The site on this DUF2750 domain-containing protein from Mucilaginibacter posed a problem of mixed chemistry. Its helices and strands presented aliphatic and aromatic side chains interspersed with acidic ones, so a binder had to cover nonpolar surface while accommodating the carboxylates beside it.

Target sequence: MESPEIVKHTWQQLVERLTTRFNSEGYQVVQFQHHDQVFGSCYIIWSNNQEALRLTWDGKECWFLLEETMLPISAQSPWQEIIVMPFDPDEHDALYAKTLIDDIMDSLE

The starting binder, a 118-residue nanobody (VHH): QVQLVESGGGLVQAGGSLRLSCAASGSTSSVRNVGWYRQAPGKERELVAAIGYSGIITYYADSVKGRFTISRDNAKNTVYLQMNSLKPEDTAVYYCAAKVRGEYRLYWGQGTQVTVSS

Predicted structure:
Amino acid sequence: MESPEIVKHTWQQLVERLTTRFNSEGYQVVQFQHHDQVFGSCYIIWSNNQEALRLTWDGKECWFLLEETMLPISAQSPWQEIIVMPFDPDEHDALYAKTLIDDIMDSLE
Amino acid sequence: QVQLVESGGGLVQAGGSLRLSCAASGSTSSVRNVGWYRQAPGKERELVAAIGYSGIITYYADSVKGRFTISRDNAKNTVYLQMNSLKPEDTAVYYCAAKVRGEYRLYWGQGTQVTVSS
């Protein structure tokens, strides 16, 4: 089962906007993972040789999560959450999704 | 450059209510996402509720959904946590933490004690 279209669209927009922003600060994509299961989840990691940022869509918790950690990245890395944004595709519409994206992007500028 | 001060904690009977405030000072125009965390003795600090700059995007931990409400007044640079139907397991030090524009870390307040007696 595919993720709802609004979640996929929101994810794609976030990744595009965040990658542009993080590239301008010397971060590069170093890892990503995508699942097509019910409640799907995915993540992407950017890094700049000192620290890493991770965006996660968690289809079980229904949230977008932005986290930070210091290098090196490992299974034991202590990721620190910095932005938690719930998104319930059954309740939230395109306007909510736009507001969510705007809030995240504004917090980084 | 941003300082956060929590207030509104105290001792309350189970079933009661408290309203916590997180007042920001300094470079307050750069404050964005704000979260309330709590830490009980011997436990890890956990995120309880969070709110985006718009005031529309809110998060609640399952343990507090329906009982706690986070809100913000950007004109007063203050974020609130309304805690209703309090339970003894809500006893903890409550901290606010803010994401500031252009920084990839959280600024923390010093915390306010909430004690819920049975």

All structures and binding outcomes here were computed, and none was measured. Residues are numbered sequentially along each chain, without an antibody numbering scheme. A script chose replacements in the binder, and each variant was built on and compared with the incumbent, the best design up to that point.

## Variant 1: I57L/L106E

In simulations of the complex, I57L/L106E bound far less favorably than the incumbent, then the starting design. In CDR2, I57 had rested against target M85, Y96, T99 and L100, while L106 in CDR3 had touched target I82. The variant could not be placed reliably. A carboxylate beside I82 may have been costly, but so may the altered branching at 57.

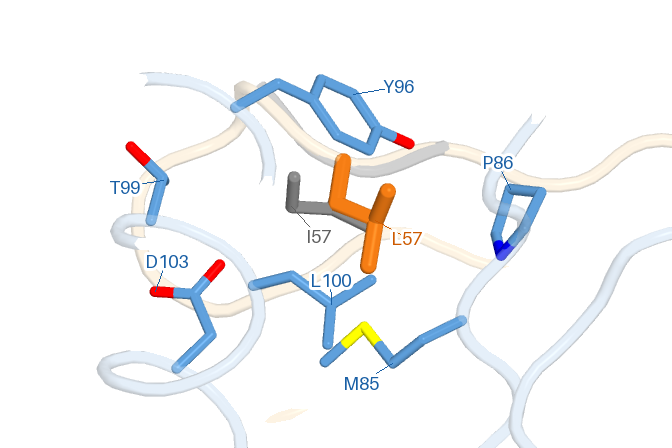
I57L, with the variant overlaid on the earlier pose near target M85, Y96, T99 and L100; close-ups show old side chains in gray, new ones in orange and target residues in blue. In every panel, a dashed line is a polar contact in that particular model; the text counts only contacts that most of the models share.

## Variant 2: I57S/Y104I

The prediction for I57S/Y104I was unfavorable. Binder Y104, in CDR3, had filled a pocket formed by target F22, E25, Y27, L53, I82 and L108, and had hydrogen-bonded to E25. Isoleucine offered neither a ring nor a polar group, and serine removed most of the side chain at 57. No dependable pose emerged, and either replacement could have contributed.

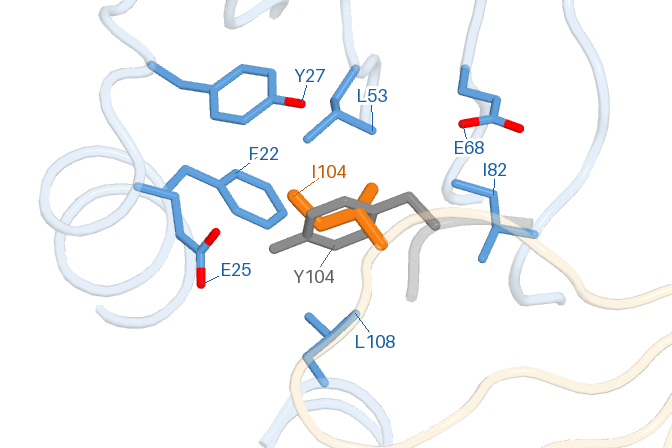
Y104I among target F22, E25, Y27, L53, I82 and L108.

## Variant 3: I57S

Following I57S alone, predicted binding was reduced, again without a trustworthy pose. This replacement was therefore enough to incur a penalty with binder Y104 intact. A small, polar serine presumably could not cover the nonpolar patch around target Y96 and L100 as isoleucine had.

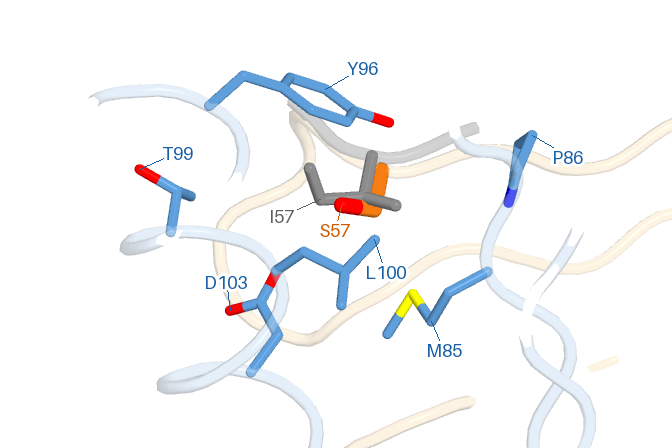
I57S beside target M85, Y96, T99 and L100.

## Variant 4: I56P/I57L

When I56P/I57L was applied, computed binding went down. Binder I56 had leaned on target T99, next to the patch covered by I57. The new contacts were uncertain. Proline may have distorted CDR2 by restricting its backbone, or leucine may have fitted poorly; the pairing left that unresolved.

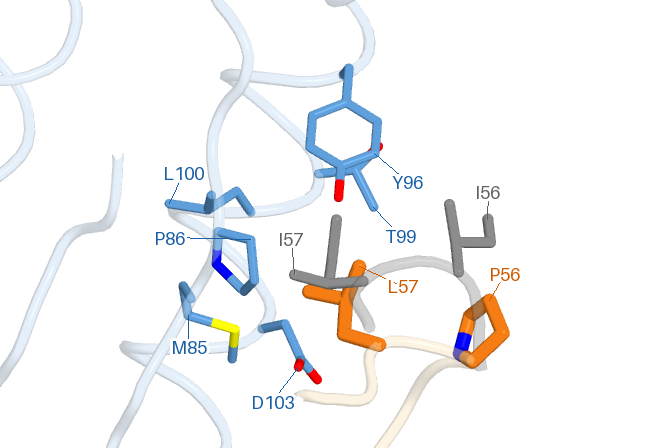
I56P/I57L near target Y96, T99 and L100.

## Variant 5: G52E

With G52E, binding was expected to fall far below that of the incumbent. Binder G52, in CDR2, had only grazed target D103. No reliable complex was obtained, but glutamate would have brought one carboxylate close to another, making charge repulsion a plausible cause.

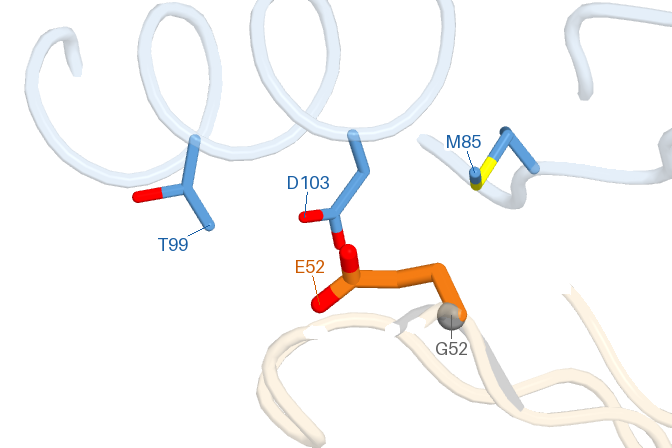
G52E, with the variant overlaid on the earlier pose, near target M85, T99 and D103.

## Variant 6: G52L

In simulations, G52L bound far more favorably than the incumbent. Leucine packed against target D103, and the backbone of binder Y53 gained a hydrogen bond to that aspartate. Binder R32 and I57 gave up packing on target D106 and M85, respectively. Glycine had apparently left a gap that leucine could fill without glutamate's charge. G52L became the incumbent.

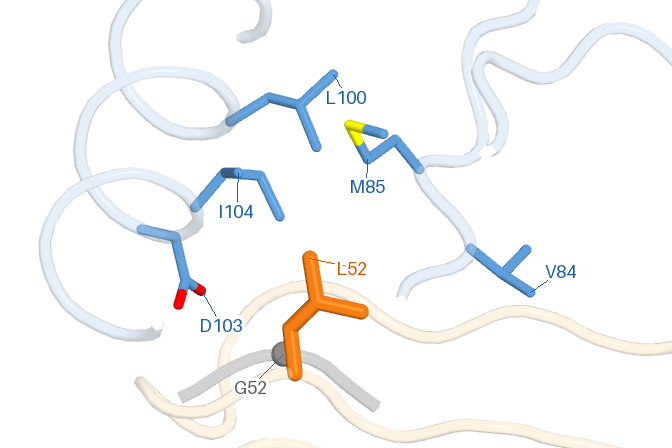
G52L amid target V84, M85, L100, D103 and I104.

## Variant 7: N33L/L52Y

N33L/L52Y was predicted to be strongly unfavorable. Binder N33, in CDR1, had made only glancing contact with target I83 and S107, while L52 had sat against target D103. The variant's position on the target was unresolved. Tyrosine may have overfilled the space that suited leucine, although the loss of the amide at 33 could also have mattered.

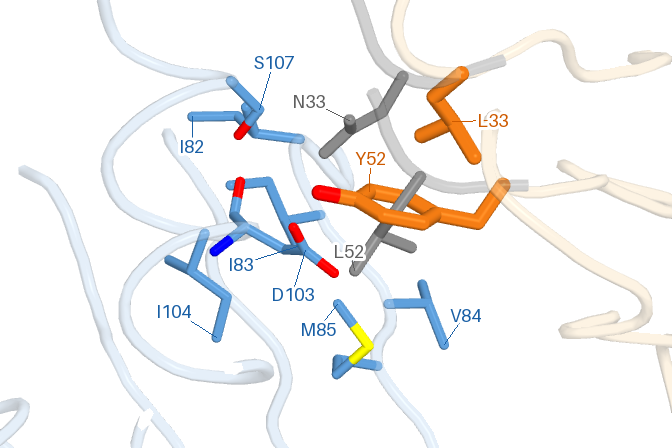
N33L/L52Y near target I82, I83, D103 and S107.

## Variant 8: I57V

Following I57V, modelled binding was reduced. Valine touched the same target residues as isoleucine had in the incumbent: P86, Y96 and L100. Elsewhere, binder Y53 lost its backbone hydrogen bond to target D103, while binder R32 gained a salt bridge to target D106 and binder G102 a backbone hydrogen bond to target S107. These mixed changes did not clearly explain the decline, though a side chain one carbon smaller may have packed less snugly.

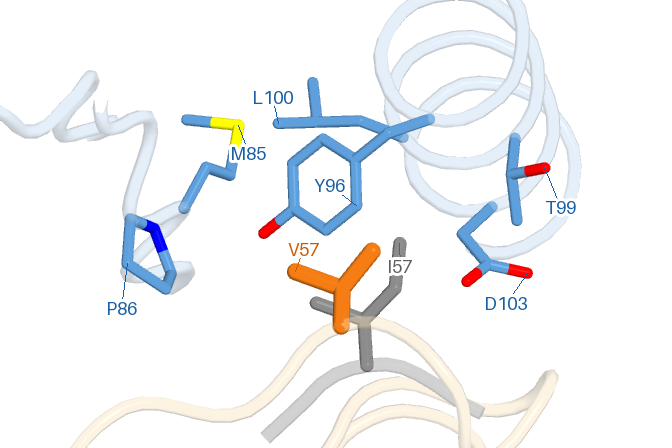
I57V against target P86, Y96 and L100.

## Variant 9: Y53K/K99L

When Y53K/K99L was applied, predicted binding went up. In CDR3, binder K99 had touched target I82, whereas leucine reached both I82 and I83. In CDR2, lysine only brushed target D103, D106 and S107, giving up the packing and backbone hydrogen bond of Y53. Binder L106 also gained contact with target Q80, and I57 lost target P86.

Leucine plausibly suited the two isoleucines better than a charged side chain, but lysine at 53 might also have complemented the acidic helix, so neither could take sole credit. Both were carried forward, making G52L/Y53K/K99L the incumbent.

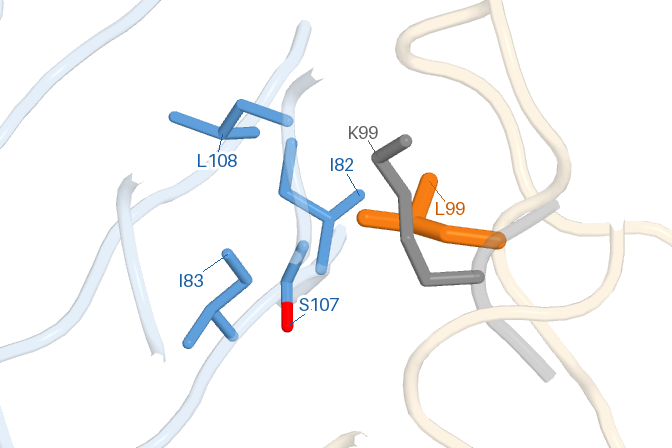
K99L beside target I82, I83, S107 and L108.

## Variant 10: Y104V/L106K

With Y104V/L106K, binding was expected to decrease sharply. Valine lost the hydrogen bond to target E25 and scarcely reached target L53, E68, I82 and L108. Lysine kept contact with target I82 and formed a salt bridge and a hydrogen bond with target E81, which binder Y37 also engaged. The likeliest reading was that these polar additions could not repay an emptied pocket, though lysine may have carried its own cost.

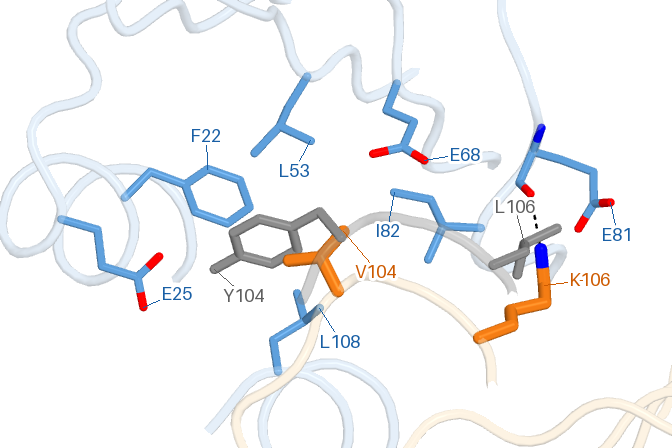
Y104V/L106K with target F22, E25, L53, E81, I82 and L108.

## Variant 11: R32V

In simulations, R32V bound about as favorably as the incumbent, which was retained. Valine preserved this CDR1 position's packing on target S107 but lost the hydrogen bond to the backbone of target D106. Binder R101 gained one to the backbone of target E109. The arginine at 32 thus seemed dispensable, or its loss was compensated.

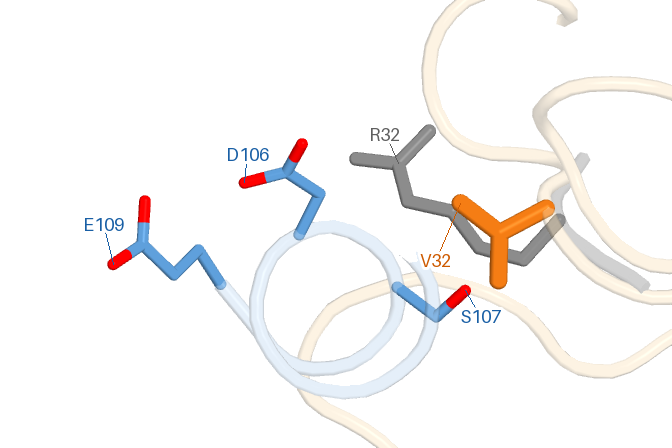
R32V near target D106, S107 and E109.

## Variant 12: N33E/Y104M

The prediction for N33E/Y104M was strongly unfavorable. In the incumbent, binder N33 had hydrogen-bonded to the backbone of target I82, and Y104 to target E25. The variant yielded no credible pose. Glutamate added negative charge against an acidic target, while methionine lacked tyrosine's ring and hydroxyl; either could have been responsible.

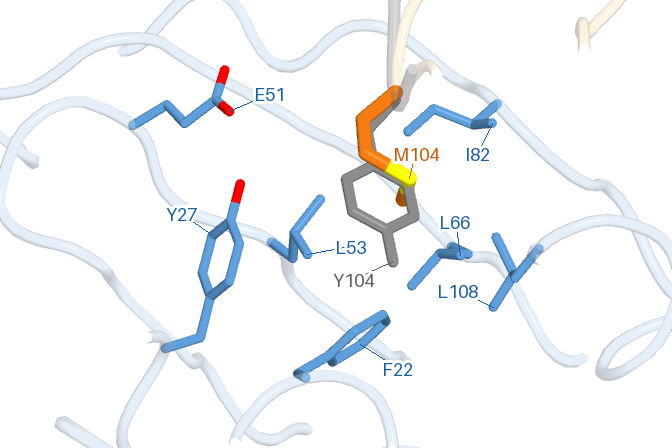
Y104M among target F22, Y27, L53, I82 and L108.

## Variant 13: R32K/Y59F

Following R32K/Y59F, computed binding was essentially unaltered, and the incumbent stood. Lysine kept arginine's contacts with target D106 and S107 and added a salt bridge to D106. In CDR2, phenylalanine lay against target W63, V84 and P86 just as tyrosine had. Unless the two effects cancelled, the ring at 59 sufficed without its hydroxyl, and the salt bridge added little.

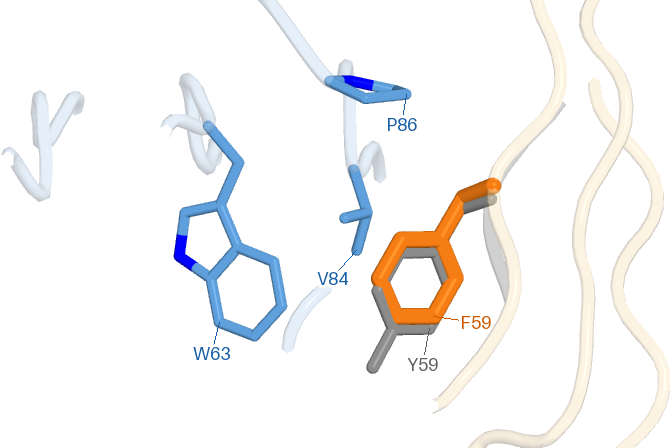
Y59F against target W63, V84 and P86.

## Variant 14: R32P/K53V

When R32P/K53V was applied, predicted binding dropped steeply. Binder R32 had contacted target D106 and S107, and K53 had lain loosely along the same helix. No convincing pose remained. Since valine had been tolerated at 32, losing arginine alone was an unlikely explanation. Proline's backbone constraint, valine at 53, or the removal of two positive charges together might have been the cause.

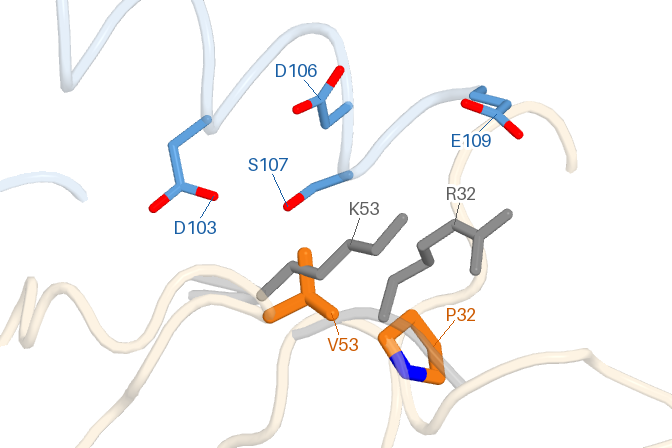
R32P/K53V, with the variant overlaid on the earlier pose, near target D103, D106, S107 and E109.

## Variant 15: R105W

With R105W, binding was expected to stay roughly level with the incumbent. Binder R105, in CDR3, had hardly touched target E51, E68 and M70. Tryptophan settled against E51, but a large ring on an acidic side chain apparently offered no net benefit, and it was not adopted.

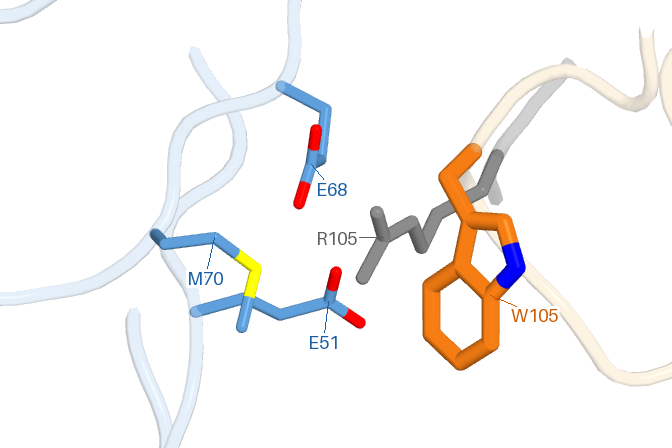
R105W near target E51, E68 and M70.

## Variant 16: Y104H

In simulations, Y104H bound about as favorably as the incumbent, which stayed in place. Histidine retained the hydrogen bond to target E25 and the packing on target Y27 and L53, while losing F22, I82 and L108. An aromatic ring able to donate a hydrogen bond to E25 thus appeared sufficient, even with less of the pocket covered.

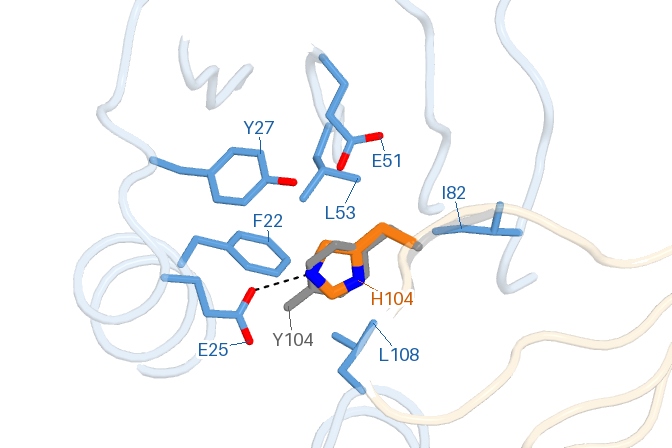
Y104H among target F22, E25, Y27, L53, I82 and L108.

## Variant 17: R32T/I57N

R32T/I57N was predicted to be strongly unfavorable. Threonine kept packing on target S107 and moved the hydrogen bond at 32 from target D106 to the S107 backbone. Asparagine still touched target L100 and hydrogen-bonded to target D103, but lost Y96. CDR2 loosened more widely: binder L52 left target I83, I56 left target T99, and S54 lost its backbone hydrogen bond to D103. Given the earlier losses at 57, asparagine was the likelier cause, though it was not tested alone.

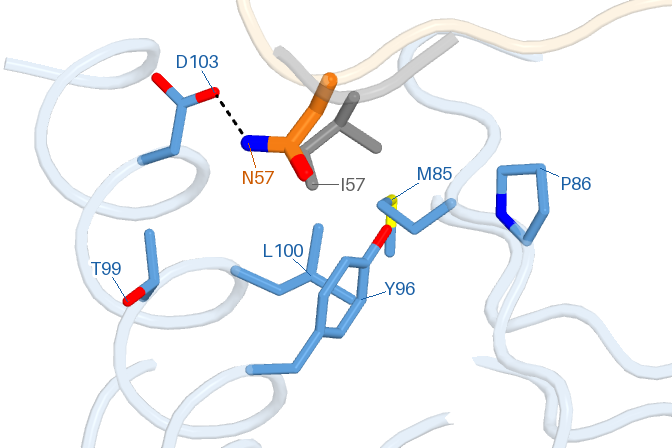
I57N beside target Y96, T99, L100 and D103.

## Variant 18: Y104N

Following Y104N, modelled binding was greatly reduced. Asparagine hydrogen-bonded to target Y27 instead of E25 and packed only on target L53. The contrast with histidine suggested that polarity was not enough: the position seemed to need a ring and the reach to engage E25.

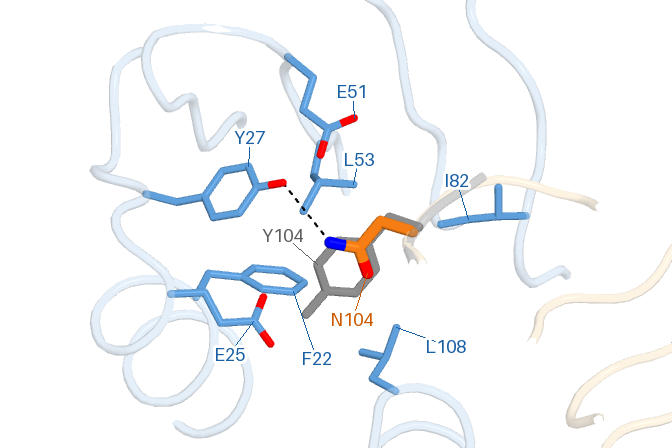
Y104N among target F22, E25, Y27, L53, I82 and L108.

## Variant 19: L99H

When L99H was applied, predicted binding went down sharply. Histidine kept target I82 but exchanged I83 for L108, and binder L106 lost its own contact with I82. A rigid, polar ring probably fitted this aliphatic surface poorly and disturbed the neighboring packing.

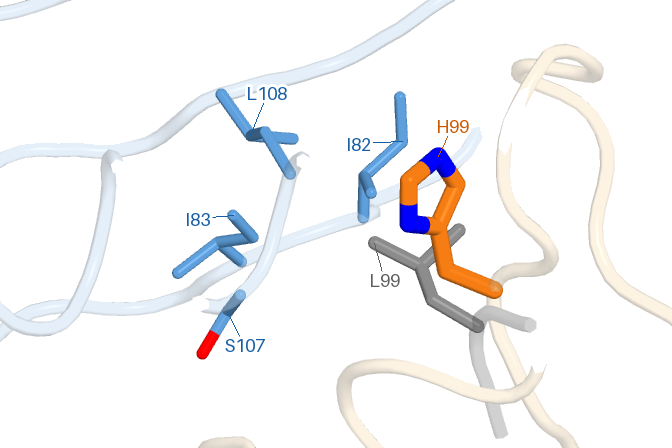
L99H beside target I82, I83, S107 and L108.

## The resulting design

The best design overall was G52L/Y53K/K99L. It was predicted to bind far better than the starting nanobody, with moderate confidence in the modelled interface.

Final sequence: QVQLVESGGGLVQAGGSLRLSCAASGSTSSVRNVGWYRQAPGKERELVAAILKSGIITYYADSVKGRFTISRDNAKNTVYLQMNSLKPEDTAVYYCAALVRGEYRLYWGQGTQVTVSS

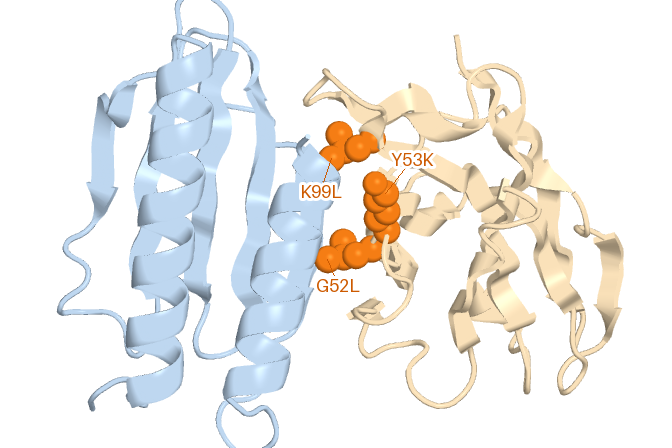
The whole final complex, with the target in pale blue, the binder in pale orange and the side chains of G52L/Y53K/K99L as orange spheres.

## What the target wanted

The predictions favored aliphatic side chains at three binder positions. Leucine at 52 lay against target I83 and D103 and gave the largest predicted gain. Isoleucine at 57 covered target Y96 and L100, and every variant that replaced it fared worse. Leucine at 99 spanned target I82 and I83 and clearly outperformed histidine, although its gain over lysine was seen only together with Y53K.

At binder position 104, the predictions favored an aromatic hydrogen-bond donor, tyrosine or histidine, engaging target E25, Y27 and L53. Binder S54 supplied hydrogen bonds to target D103, and tyrosine or phenylalanine at 59 covered target W63, V84 and P86, though neither position was probed alone. Positions 32 and 105 allowed some latitude.

The predictions argued against glutamate at 52, smaller or polar residues at 57, histidine at 99 and non-aromatic residues at 104. Proline at 32 or 56, tyrosine at 52, and replacements at 33 or 106 were suspect, but appeared only in pairs. Despite the target's acidity, no variant that added a salt bridge improved predicted binding, and both advances included a well-fitting leucine.